# Mutating a minibinder against 3-hydroxyacyl-[acyl-carrier-protein] dehydratase

The target is 3-hydroxyacyl-[acyl-carrier-protein] dehydratase from Bacillales.

Target sequence: MESIEIEKGLPHRHPFIMVDRILEVEYMKRSKGYKNVSINEQWAVGHFPDEPLYPGVLMIETMAQVGGFIFYKAGIPPASKFYLGAVKNIKFIHPVKPGDTFMVETELIESLHIYHQIKCTATVGDKLVATGVLTLVNPNQL

Starting binder: NAHEELLDAVERLFDAIRDPEATDREKERLAQAIVDIAERHGPPEYARSFRRIAREYRRKAAQ

This is the structural model for those sequences.
């Protein structure tokens, strides 16, 4: 199964890409992807020196980037940018550590013009590690 | 500010859409609130889009 090239589905570029692979996309419905969490990432030096843990704010960013693929269609350029407009009901249930695969599933709840509400669920193995609802905003979708 | 006001109104409509107890009349009212904000501050396209949404909820409420 071939993965979608990340740069074809998102405007983000290195070093601010927080997704390694997109596994599934159902246009305007859902997306699934993952990030492998590594000890040699920049955050690991300081968060925390004695016990590196994937920061909750970066978990949110990974979930948003995976969610951006809900709007992916092959051959159609992605939006030049989009914003994280709201973060609701975020729960960080278990820590995520170097060596973990942070698996994210996102589902489009509702779209209101340029505003898109998505439900996010993240797992490591069989363990639920984070959940939340994000509002993504595409100001160029007019 | 206008950006915060618009986002808050949109989030209220999202909440109502997900609420099994919210009526179509309430959703219409919330969509109209977004129209009013967009007419003051936003591009005409925002107001036009949310007027369409409000009209659909008005139609449903009349059933």

All structures and binding changes here are computed predictions, not laboratory measurements.

## His3Glu, Tyr46Met and Ser49Tyr

The predicted consequence of His3Glu, Tyr46Met and Ser49Tyr for complex formation is a large gain. In binder helix 3, Met46 keeps the old tyrosine's contacts with target His113 and Ile114 and exchanges Leu142 for Tyr115, which binder Phe50 stops touching. Binder Ser49 contacts and hydrogen-bonds to target His113, whereas Tyr49 lies against both Leu112 and His113 and bonds to the latter's backbone.

Binder position 3 has no stable contact either way. Broader nonpolar coverage by helix 3 is thus a plausible cause, though no single mutation can take the credit. This mutant becomes the incumbent, the design on which further mutants are built and against which they are judged.

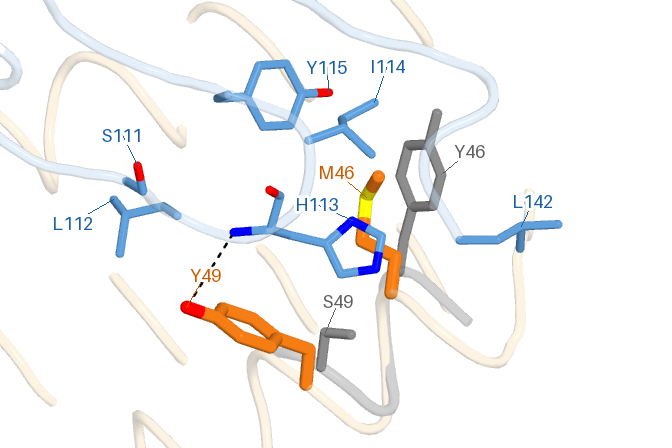
Tyr46Met and Ser49Tyr, with old side chains in gray, new ones in orange, and target residues including Leu112, His113, Ile114 and Tyr115 in blue. Each close-up shows one of several predicted models, with close polar atoms joined by dashes; the text goes by what most predictions agree on, which may be fewer bonds.

## Glu45Val, Met46Tyr and Tyr49Ser

For Glu45Val, Met46Tyr and Tyr49Ser, the computed verdict is far worse. Restoring the binder's Tyr46 and Ser49 costs those positions their contacts with target Tyr115 and Leu112, although binder Phe50 regains Tyr115. Binder Val45, like the glutamate, only grazes the target. This suggests that the Met46 and Tyr49 pair matters, and the incumbent keeps it.

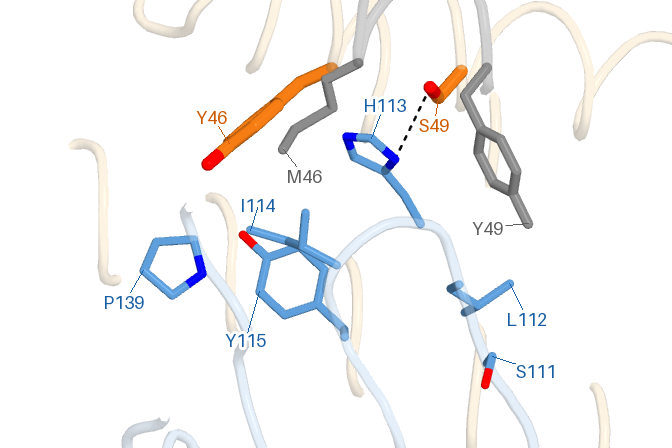
Met46Tyr and Tyr49Ser beside target Leu112, His113, Ile114 and Tyr115.

## Ala22Val

Introducing Ala22Val into the binder leaves its predicted affinity about the same. Neither side chain at this loop position makes lasting contact with the target, so the extra nonpolar bulk seems to have nothing to cover. Ala22 stays.

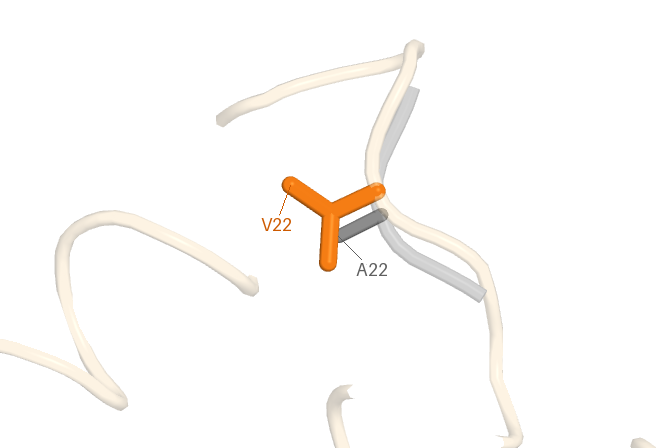
Ala22Val, with no target residue near enough to draw.

## Tyr57Phe

In the Tyr57Phe mutant, the binder's modelled hold on the target is essentially unchanged. The mutation removes a hydroxyl from a helix 3 ring that has no regular target partner in either form. It is not carried forward.

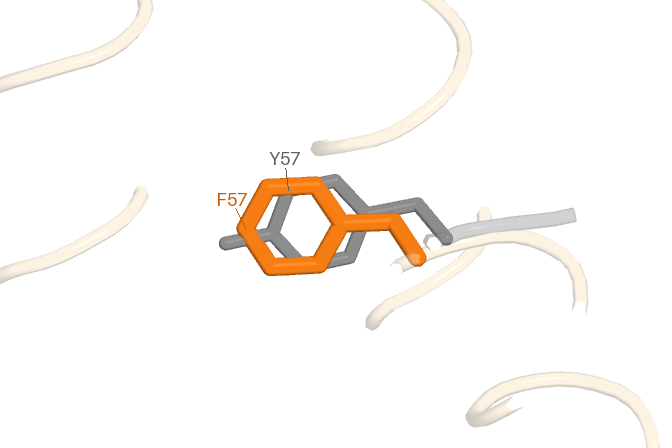
Tyr57Phe, with no target residue in drawing range.

## Phe14Ile

Phe14Ile brings a predicted loss in complex formation. In binder helix 1, Phe14 rests against target Glu110, Leu112, Tyr115 and Gln117. Isoleucine keeps the others but loses Tyr115. Being hydrophobic is apparently not enough here: the site seems to want the reach and flat face of the ring. The incumbent keeps Phe14.

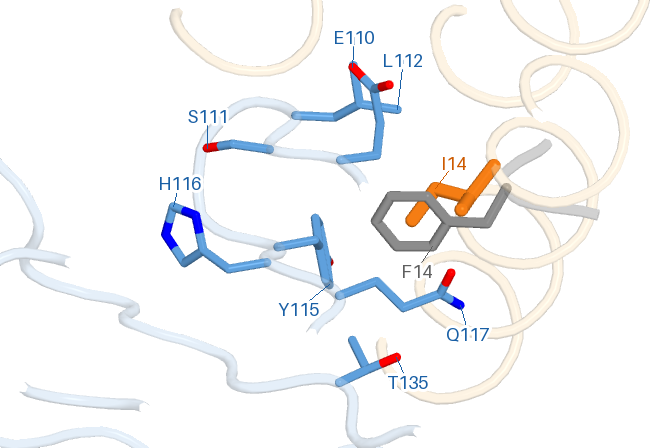
Phe14Ile among target Glu110, Leu112, Tyr115 and Gln117.

## Glu3Phe, Pro44Thr and Met46Ile

For Glu3Phe, Pro44Thr and Met46Ile, the prediction is little difference. Binder Phe3 finds new contacts on target Tyr83 and Val137, while position 44 remains unengaged. Binder Ile46 keeps target His113 but trades Ile114 and Tyr115 for Leu142. Elsewhere, binder Ile17 loses target Leu112, and binder Phe50 exchanges target His113 for Tyr115. Gains and losses may cancel, and none of the mutations is kept.

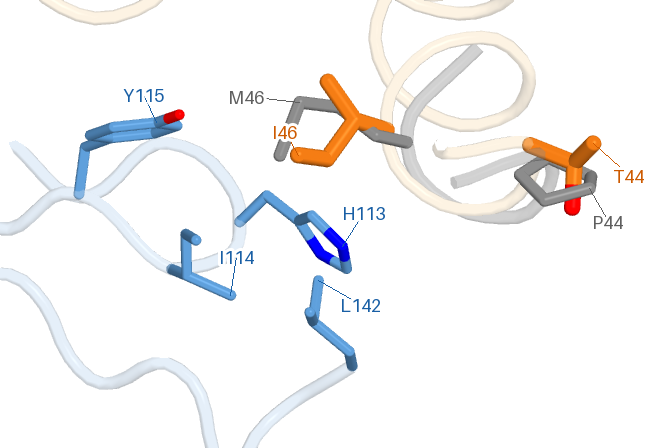
Met46Ile and Pro44Thr with target His113, Ile114, Tyr115 and Leu142.

## Tyr49Thr

Introducing Tyr49Thr into the binder lowers its predicted affinity. Threonine still touches target His113, but the backbone hydrogen bond and the contact with target Leu112 disappear. A short hydroxyl-bearing side chain probably cannot span this site as tyrosine does, which also fits the poorer designs carrying serine here. Tyr49 stays.

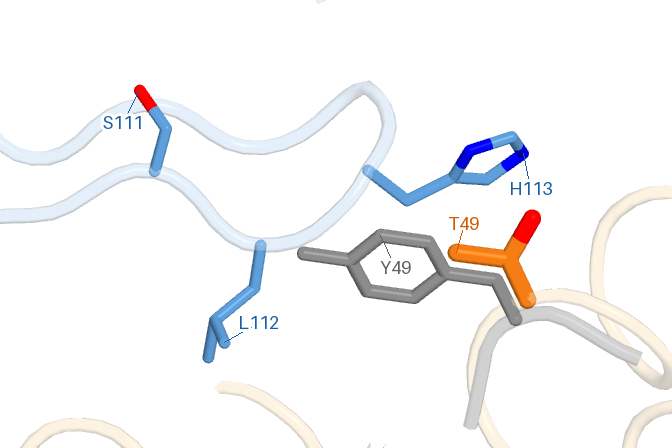
Tyr49Thr beside target Ser111, Leu112 and His113.

## Asp15Trp

In the Asp15Trp mutant, the binder's hold on the target is predicted to be weaker. Asp15, in binder helix 1, forms a salt bridge with target Lys88. Tryptophan has no charge to offer the lysine and settles on no other partner, so the lost ion pair is the likely cost. The incumbent keeps Asp15.

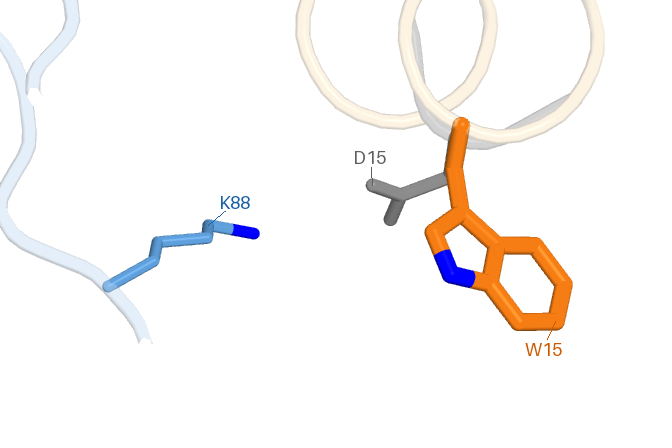
Asp15Trp near target Lys88.

## Leu7Thr, Arg18Leu and Met46Asp

The expected consequence of Leu7Thr, Arg18Leu and Met46Asp for complex formation is a large loss. Binder Leu7 sits against target Gly85 and Tyr115, which the smaller threonine only brushes. Binder Leu18 preserves the arginine's contact with target Ile109. Binder Asp46 hydrogen-bonds to target His113 but gives up Ile114 and Tyr115.

Polar side chains at two nonpolar contact sites may be responsible, although the effects cannot be separated. The incumbent stands.

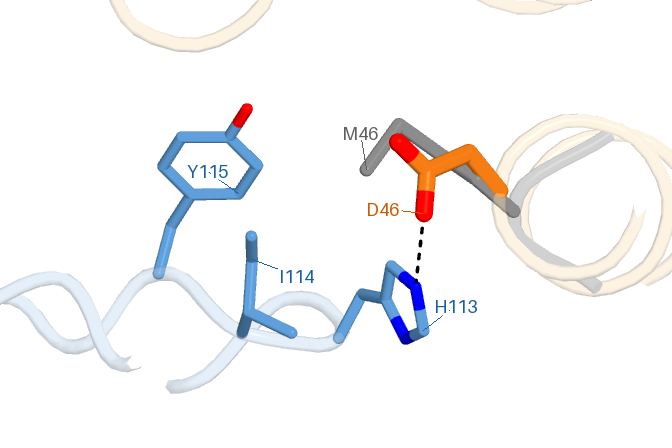
Met46Asp beside target His113, Ile114 and Tyr115.

## Glu45Asp

For Glu45Asp, the computed verdict is about the same. Binder Glu45 only skims target His113 and Leu142, while the shorter aspartate hydrogen-bonds to that histidine. A bond at the edge of an interface competes with water, which may be why it adds so little. Glu45 stays.

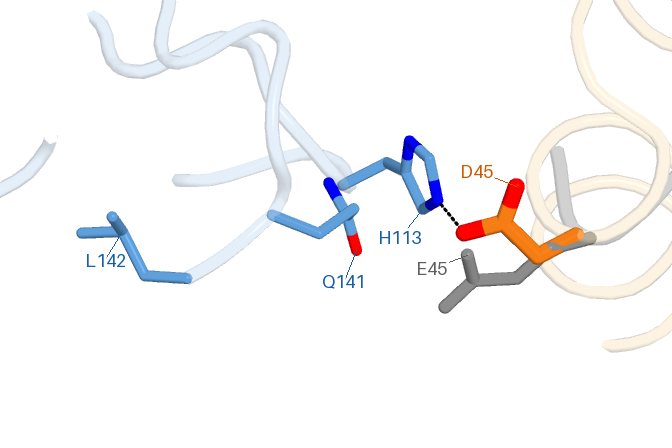
Glu45Asp with target His113, Gln141 and Leu142.

## Val10Ile, Asp15Trp and Phe50Leu

Introducing Val10Ile, Asp15Trp and Phe50Leu into the binder sharply lowers its predicted affinity. In the incumbent, Val10 touches target Tyr115, Asp15 pairs with target Lys88, and Phe50 covers target Leu112 and His113. The mutant cannot be placed reliably on the target, so its contacts are unknown. Asp15Trp is already unfavorable alone, and the other two may add to the damage. All three are discarded.

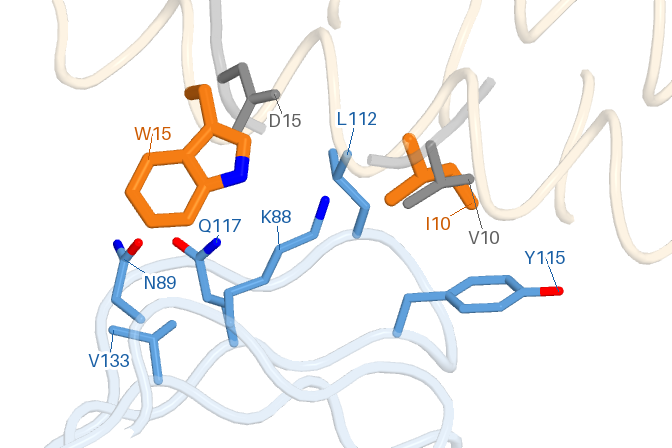
Asp15Trp and Val10Ile with target residues including Lys88, Leu112 and Tyr115.

## Phe14Ser

In the Phe14Ser mutant, the binder's modelled hold on the target is weaker. Serine hydrogen-bonds to target Gln117, and binder Val10 picks up target Leu112, but the ring's broad packing is gone. As with isoleucine at this position, the lost aromatic surface is the likely cause. Phe14 is retained.

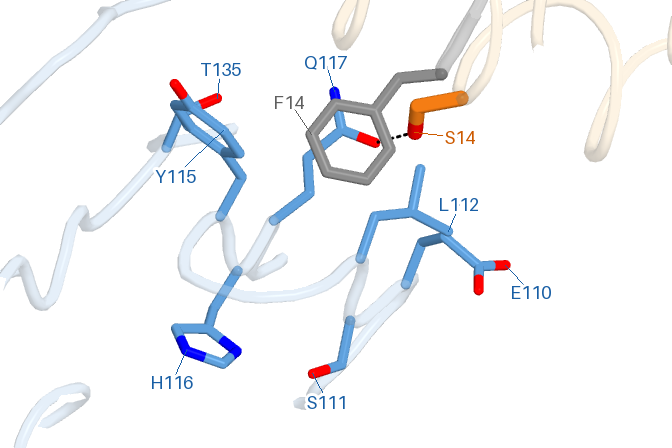
Phe14Ser among target Glu110, Leu112, Tyr115 and Gln117.

## Leu6Val, Leu7Tyr and Phe14Val

Leu6Val, Leu7Tyr and Phe14Val bring a large predicted loss in complex formation. In the incumbent, Leu6 scarcely reaches target Tyr115, while Leu7 and Phe14 both press against it. The mutant's placement is too uncertain for its contacts to explain the result. Valine probably shares the shortcoming of the other small residues at binder position 14, and Tyr7 might be too bulky over target Gly85. The incumbent is unchanged.

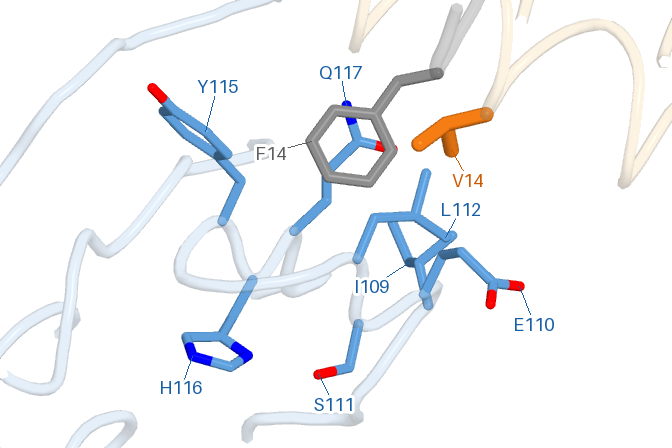
Phe14Val with target residues including Glu110, Leu112, Tyr115 and Gln117.

## Val10Leu

For Val10Leu, the prediction is worse binding. Leucine keeps the valine's contact with target Tyr115 and adds Leu112. However, binder Leu7 loses target Gly85, and binder Met46 loses target Ile114. The longer side chain may act as a wedge, gaining a contact at its neighbors' expense. Val10 stays.

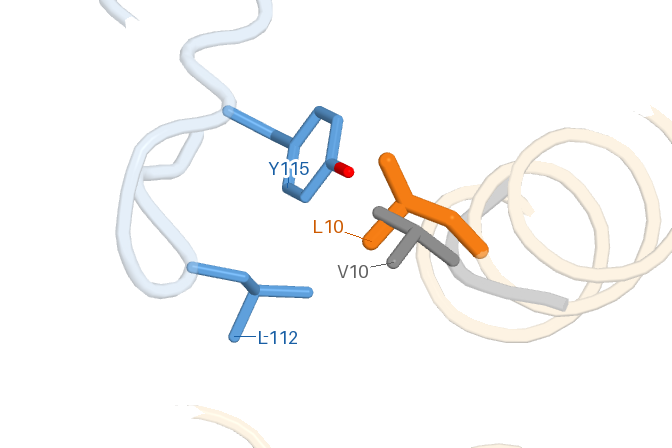
Val10Leu beside target Leu112 and Tyr115.

## Pro43Tyr

Introducing Pro43Tyr into the binder raises its predicted affinity. Pro43, in the loop before binder helix 3, has no stable target contact, whereas tyrosine reaches Leu142 at the target's C-terminus. Laying a ring against this leucine plausibly extends the nonpolar interface, though removing proline may also relax the loop. This mutant becomes the incumbent.

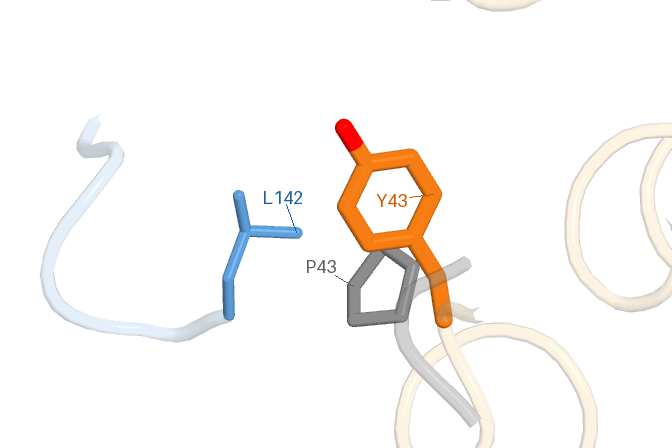
Pro43Tyr near target Leu142.

## Ile53Arg

In the Ile53Arg mutant, the binder's hold on the target is predicted to be stronger. Ile53, in binder helix 3, touches target Leu112 in the starting design but has no lasting contact in the incumbent. Arginine forms a salt bridge with target Glu110, so its length and positive charge appear to put an idle position to use. The mutation joins the incumbent.

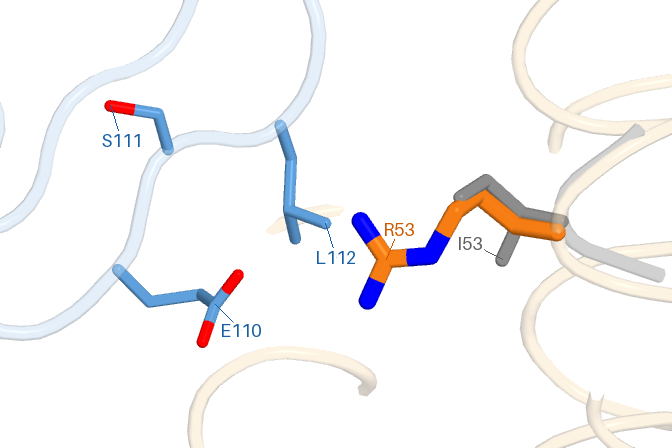
Ile53Arg with target Glu110, Ser111 and Leu112.

## Arg55Glu

Arg55Glu has no clear predicted consequence for complex formation. It reverses a charge on binder helix 3, but neither side chain engages the target consistently. Charge on this helix seems to count for little without a partner across the interface. Arg55 stays.

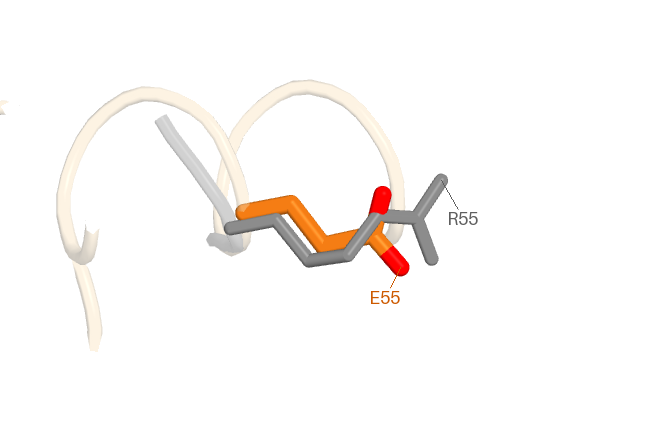
Arg55Glu, with no target residue close enough to show.

## His41Tyr

For His41Tyr, the computed verdict is no real difference. This position in binder helix 2 makes no sustained target contact with either ring, so unlike nearby Tyr43, the new tyrosine apparently adds no interface. The mutation is not adopted.

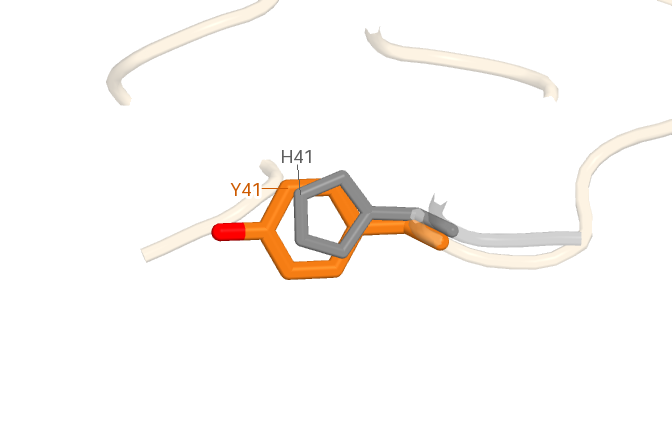
His41Tyr, with no target residue near enough to appear.

## The final design

The best design carries His3Glu, Pro43Tyr, Tyr46Met, Ser49Tyr and Ile53Arg. It is predicted to bind far better than the starting design, and its interface is modelled with confidence.

Final binder: NAEEELLDAVERLFDAIRDPEATDREKERLAQAIVDIAERHGYPEMARYFRRRAREYRRKAAQ

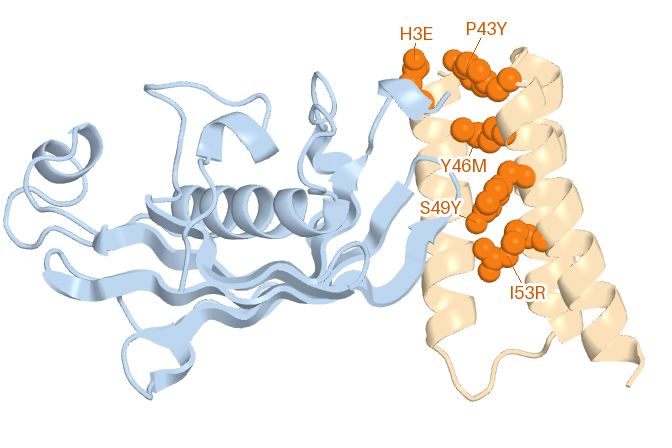
The whole final complex, with the target in pale blue, the binder in pale orange and side chains that differ from the start as orange spheres.

## What this target wants from a binder

The predictions favor nonpolar coverage of the target's Leu112 to Tyr115 stretch by two helices. On binder helix 1, that means an aromatic Phe14 and a compact Val10, flanked by Leu7, Leu13 and Ile17, the last two untested by mutation. On binder helix 3, Met46 and Phe50 supply further packing, though neither is mutated alone. Binder Tyr49 combines a broad ring with a hydrogen bond to the target backbone, at Ser111 in the final model. At the edge, binder Tyr43 extends the coverage to target Leu142.

Around this patch, the predictions favor complementary charges: an acidic binder Asp15 for target Lys88, and a long, basic binder Arg53 for target Glu110. Binder Glu11, also untested, pairs with the same lysine and hydrogen-bonds to target Thr135.

In the binder, they argue against shrinking Phe14 or Tyr49, enlarging Val10 to leucine, or trading the charge of Asp15 for bulk. Short polar residues at positions 7 and 46 look unfavorable too, though that evidence comes from a combined mutant. Mutations that stay clear of the target, as at binder positions 22, 41, 55 and 57, leave predicted binding about where it is.